Engineer: The target is large ribosomal subunit protein uL24: MAKPKIKFVPDSLHVKTGDIVYVISGKDKKMTGKVLKVFPKKGKIIVEGINIVTKHLKPSQVNPQGGVVQKEAAIFSSKVMLFDEKTKSPTRVGYEVRDGKKVRISKKSGEII

The starting antibody Fv, numbered sequentially along each chain, is: VH: QVQLVQSGGGVVQPGRSLKLSCLASGYDITSNQMNWVKQRPGRGLEWIGRIYPDIDFKHYNQDFKDRFTISRDKSKNTLYLQMNSLRPEDTAVYYCARQKGRDFIDWGQGTLVTVSS VL: DIQMTQSPSTLSASVGDRVTITCKASENIRNLLSWYQQKPGKAPKLLIYGASILQTGVPSRFSGSGSGTDFTLTISSLQPDDFATYYCGQLPFDDMTFGQGTKVEVK

Analyst: All complexes here are computer models, and the binding outcomes are predictions drawn from them, not measurements.

Engineer: After the light L91Q change, does binding to the target go down?

Analyst: No, it is predicted to go up instead. Light Leu91, in CDR-L3, has no consistent contact with the target, and the more polar glutamine only grazes target Met31. So faint a contact does not explain the gain. This mutant becomes the working design.

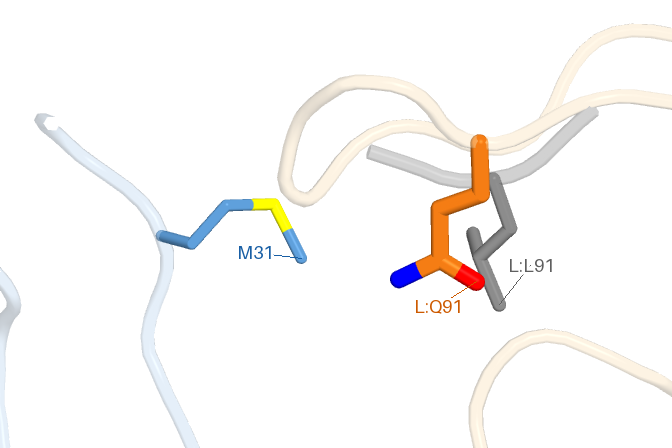
Light L91Q beside target Met31, with the old side chain gray, the new one orange and target residues blue. Dashes in these pictures mark polar contacts in a single prediction; the discussion ignores those that don't recur across predictions.

Engineer: Does the light D94L mutant enhance binding?

Analyst: No, it reduces predicted binding. Light Asp94, in CDR-L3, rests against target Thr32 and hydrogen-bonds to its side chain and backbone. Leucine touches target Thr32 and Phe83 but can form neither bond. The pose also shifts: among other rearrangements, heavy Arg102 gains a backbone hydrogen bond to target Thr32 and loses its salt bridge to target Asp28, while heavy Ile55 and Phe57 leave target Ile20 and Phe83, respectively. The new contacts apparently do not repay the losses, and aspartate stays.

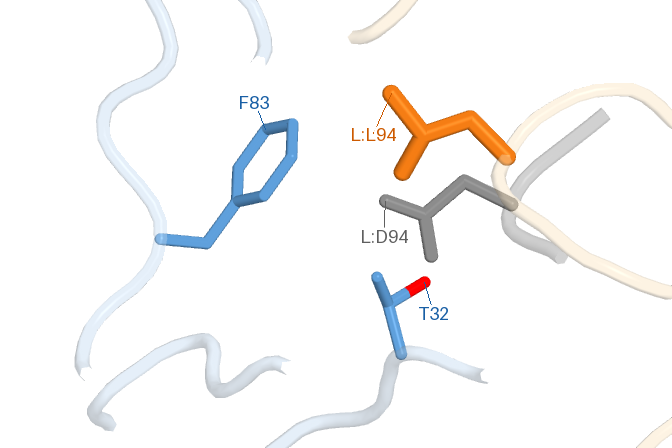
Light D94L with target Thr32 and Phe83.

Engineer: How's binding affected by light L32F?

Analyst: Very negatively, the prediction says. Light Leu32, in CDR-L1, just brushes target Ile52. With phenylalanine, the antibody cannot be placed reliably on the target, so its new contacts are unknown. The rigid ring may be too large for this space.

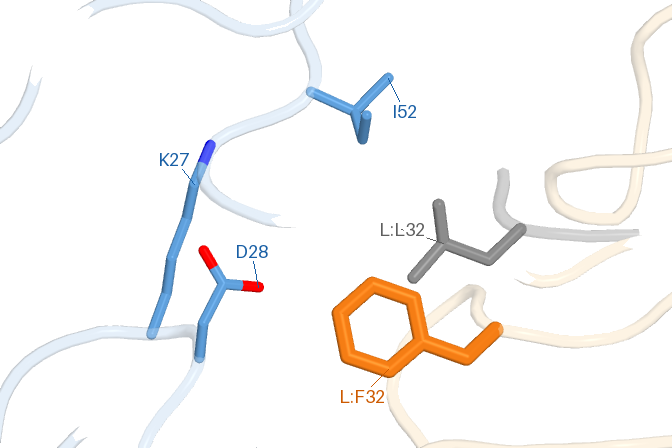
Light L32F with target Lys27, Asp28 and Ile52.

Engineer: Does light D94N improve binding?

Analyst: No, it makes modelled binding far worse. Asparagine is about the size of aspartate, yet it loses the hydrogen bonds and packing with target Thr32 and only skims target Met31. Heavy Arg102 also stops packing against that methionine. Size alone seems insufficient here, perhaps because a neutral amide accepts hydrogen bonds less well than a carboxylate.

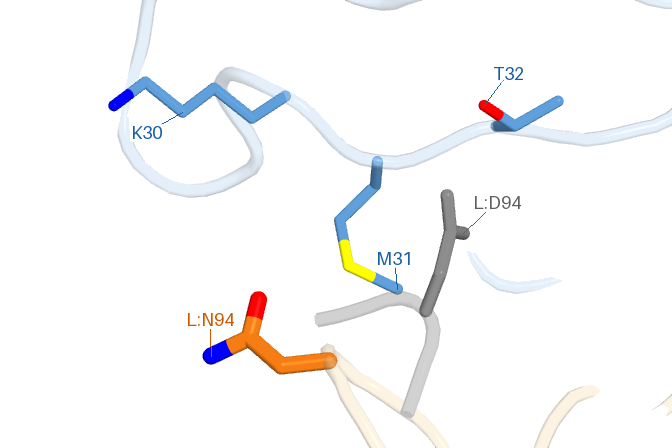
Light D94N with target Lys30, Met31 and Thr32.

Engineer: After heavy I55W, does binding go down?

Analyst: Yes, it is expected to fall sharply. Heavy Ile55, in CDR-H2, lies against Ile20 on a target strand, as do heavy Tyr52 and Phe57. The tryptophan mutant has no dependable pose. Its much larger side chain may crowd this hydrophobic cluster, so isoleucine is kept.

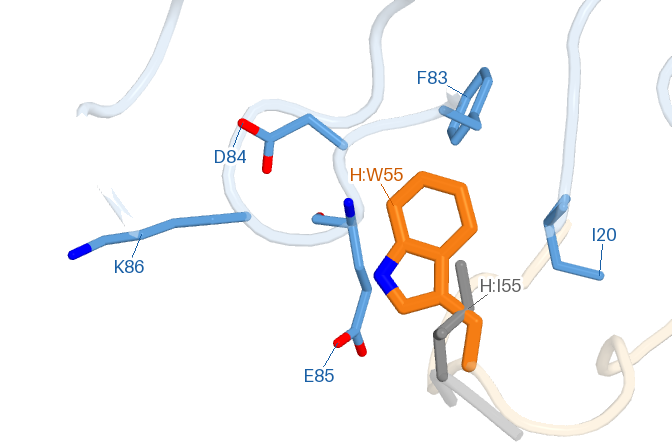
Heavy I55W with target residues including Ile20, Phe83 and Glu85.

Engineer: Does the light G50V mutant enhance binding?

Analyst: No, it reduces computed binding. Light Gly50, in CDR-L2, makes only glancing contact with target Gln70. Valine packs against that glutamine, but light Ile53 loses its own contact with it. The added side chain appears to displace a useful neighbour, and the change is dropped.

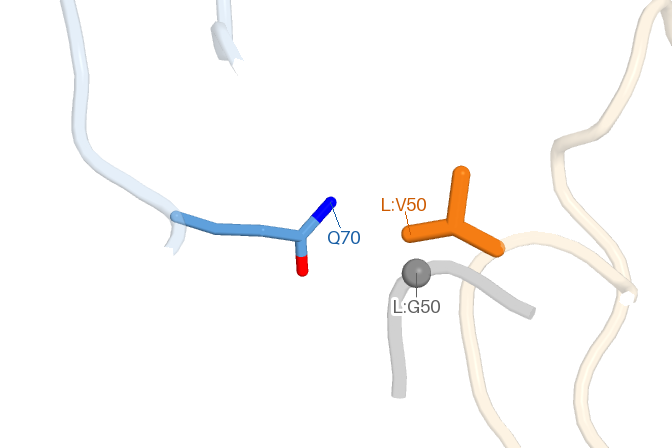
Light G50V with target Gln70.

Engineer: How's binding affected by light N31Y?

Analyst: Negatively, with a large predicted loss. Light Asn31, in CDR-L1, sits just within reach of target Thr54 and Gln70. Tyrosine leaves the complex too uncertain to read contacts from. A small polar residue may fit beside these target strands better than a bulky ring.

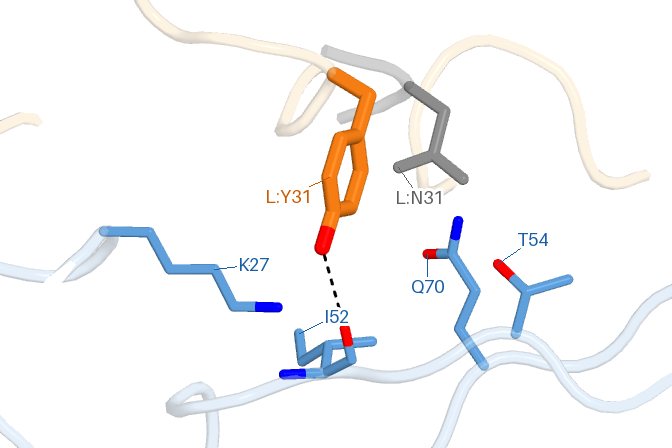
Light N31Y with target Lys27, Ile52, Thr54 and Gln70.

Engineer: Does light P92F improve binding?

Analyst: No, predicted binding is much worse. Light Pro92, in CDR-L3, touches target Met31 only faintly, and phenylalanine yields no trustworthy placement. Proline restricts the backbone, so it may help shape the loop that presents light Asp94, though the added bulk could also be responsible.

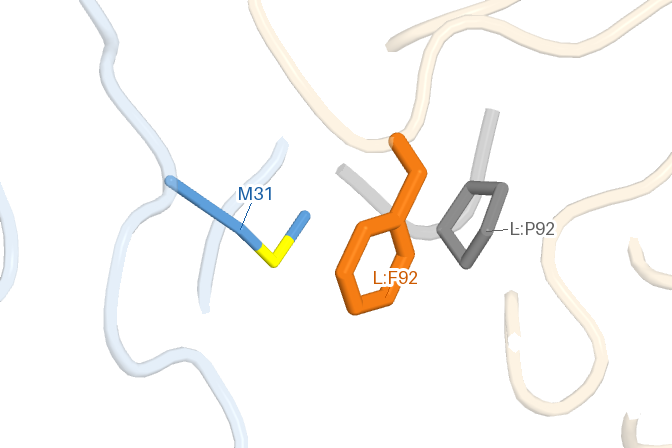
Light P92F with target Met31.

Engineer: After light G50I, does binding go down?

Analyst: Yes, it drops steeply in the prediction. Where light Gly50 grazes target Gln70, isoleucine gives no clear bound arrangement. Both valine and isoleucine branch close to the backbone, and the larger fares worse. That suggests limited room, or a loop conformation that depends on glycine.

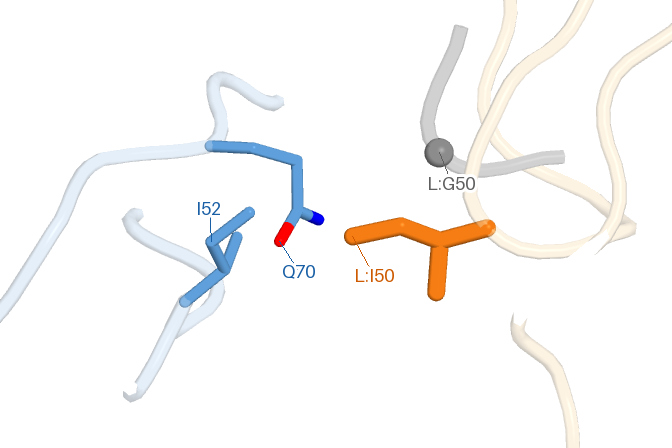
Light G50I with target Ile52 and Gln70.

Engineer: Does the light F93I mutant enhance binding?

Analyst: No, it greatly reduces expected binding. Light Phe93, in CDR-L3, brushes target Lys29 and Met31, and with isoleucine the pose is unresolved. Those marginal contacts hardly explain such a loss. Since both residues are hydrophobic, the flat ring's shape may be what matters.

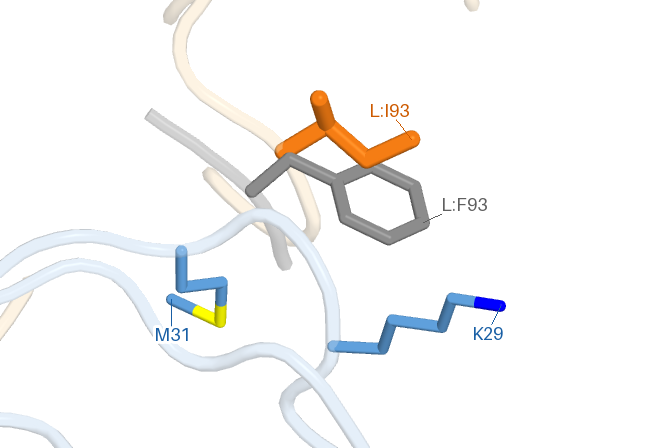
Light F93I with target Lys29 and Met31.

Engineer: How's binding affected by heavy D56K?

Analyst: Negatively, and the computed loss is large. Heavy Asp56, in CDR-H2, just reaches target Glu85. Lysine could in principle turn that like-charge pair into a salt bridge, but there is no reliable pose to show one. The contacts leave this result unexplained. The working design still carries only light L91Q.

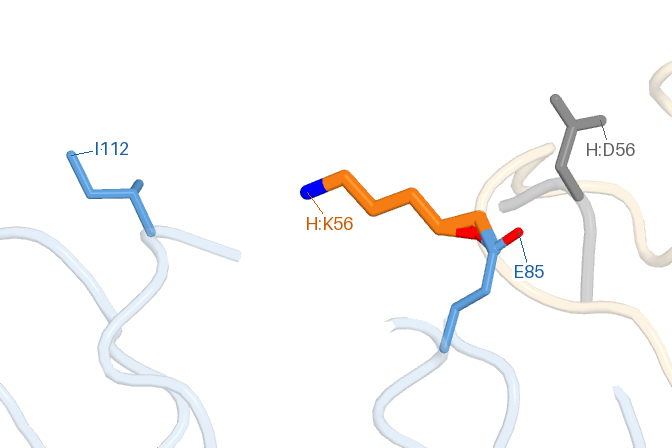
Heavy D56K with target Glu85 and Ile112.

Engineer: Does heavy F104L improve binding?

Analyst: Yes, it is predicted to. Neither heavy Phe104, in CDR-H3, nor the leucine replacing it makes lasting contact with the target. The effect is presumably indirect, perhaps through how the loop settles around a smaller side chain. The change joins light L91Q in the working design.

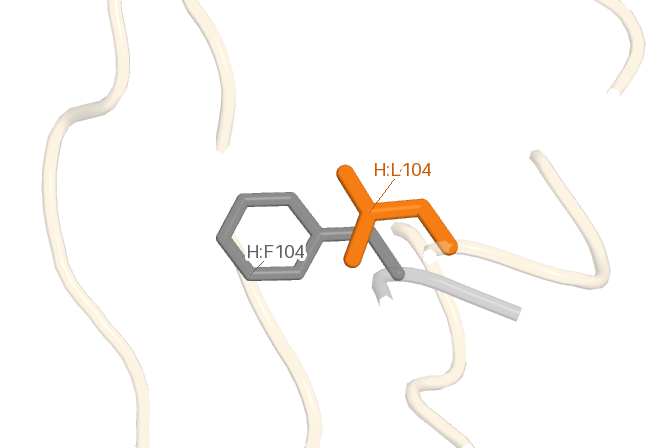
Heavy F104L, with no target residue near enough to be drawn.

Engineer: After heavy G101L, does binding go down?

Analyst: No, modelled binding goes up instead. Heavy Gly101, in CDR-H3, only skims target Gly49, Ile52 and Glu72. Leucine packs against target Ile52, Gln70, Lys71 and Glu72, all on strands. It probably fills vacant space, meeting the isoleucine and the nonpolar parts of the polar residues. This change is carried forward too.

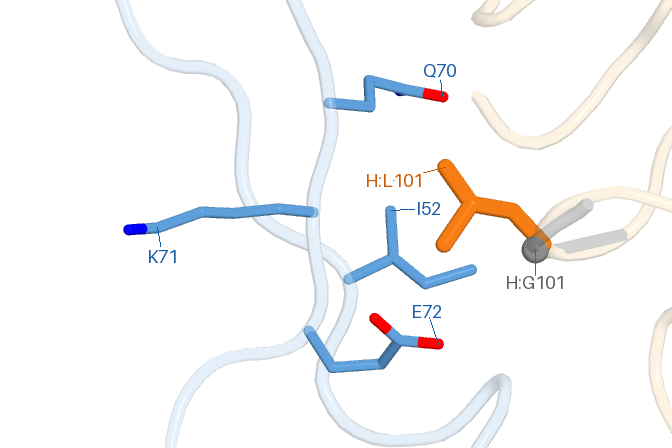
Heavy G101L with target Ile52, Gln70, Lys71 and Glu72.

Engineer: Does the light D94Q mutant enhance binding?

Analyst: No, it reduces predicted binding. Light Gln94 keeps a hydrogen bond to target Thr32, but lacks aspartate's packing there and its bond to the backbone. Leucine, asparagine and glutamine all lose both that backbone bond and the negative charge, suggesting that the site prefers a short carboxylate.

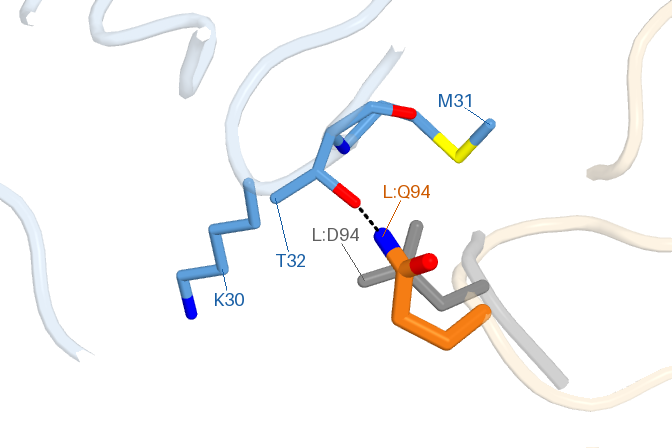
Light D94Q with target Lys30, Met31 and Thr32.

Engineer: How's binding affected by heavy F57W?

Analyst: It isn't, really, according to the prediction. Heavy Phe57, in CDR-H2, lies against target Ile20, Phe83 and Glu85. Tryptophan keeps the hydrophobic partners and gives up the glutamate. Either ring seems able to cover this patch, and the working design retains phenylalanine.

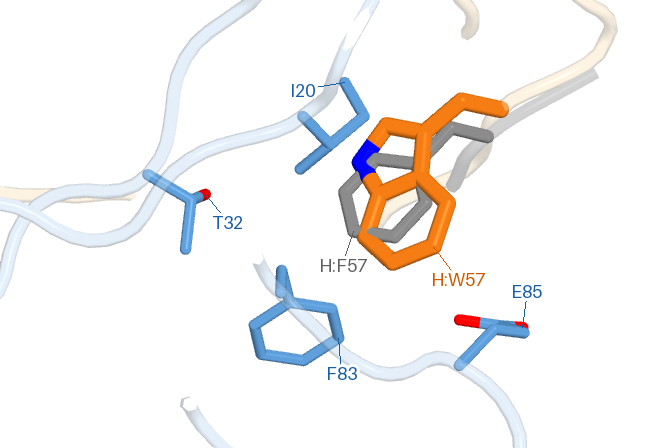
Heavy F57W with target Ile20, Thr32, Phe83 and Glu85.

Engineer: Which design is best overall?

Analyst: The one with light L91Q + heavy F104L + heavy G101L. It has a confidently modelled interface and is predicted to bind far better than the start. Its sequence is: VH: QVQLVQSGGGVVQPGRSLKLSCLASGYDITSNQMNWVKQRPGRGLEWIGRIYPDIDFKHYNQDFKDRFTISRDKSKNTLYLQMNSLRPEDTAVYYCARQKLRDLIDWGQGTLVTVSS VL: DIQMTQSPSTLSASVGDRVTITCKASENIRNLLSWYQQKPGKAPKLLIYGASILQTGVPSRFSGSGSGTDFTLTISSLQPDDFATYYCGQQPFDDMTFGQGTKVEVK

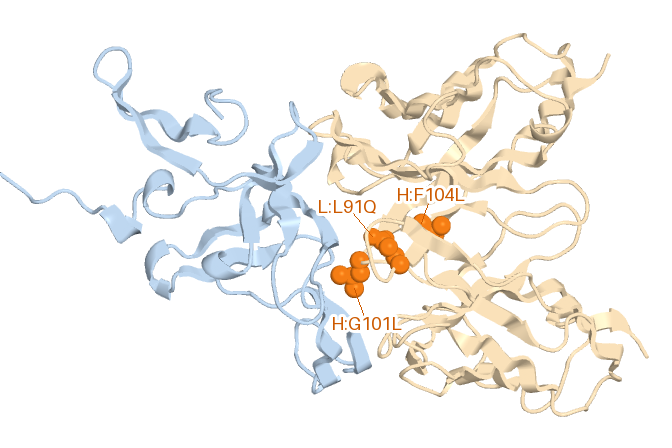
The whole final complex, with the target pale blue, the binder pale orange and the side chains that differ from the start as orange spheres.

Engineer: What does this target want from a binder?

Analyst: The predictions favor hydrophobic packing on its strands, with well-matched polar contacts alongside. Heavy Tyr52, Ile55 and an aromatic ring at heavy 57 cover target Ile20, with that ring also reaching target Phe83. Heavy Leu101 and light Leu32 meet target Ile52, light Tyr49 and Ile53 lie against target Gln70, and light Phe93 and heavy Arg102 rest on target Met31.

Among the polar contacts, light Asp94 on target Thr32 has the most support, and heavy His59 hydrogen-bonds to the same threonine. Heavy Asp54 pairs with target Lys34, while heavy Arg102 and light Arg30 pair with target Asp28, though no mutant replaces these charged residues. Glutamine at light 91 and leucine at heavy 104 are also favored, despite little or no direct contact.

The predictions argue against large rings at light 31, 32 and 92 or heavy 55, branched side chains at light 50, isoleucine at light 93, lysine at heavy 56 and neutral replacements for light Asp94. They favor added bulk where there appears to be space to fill, as at heavy 101.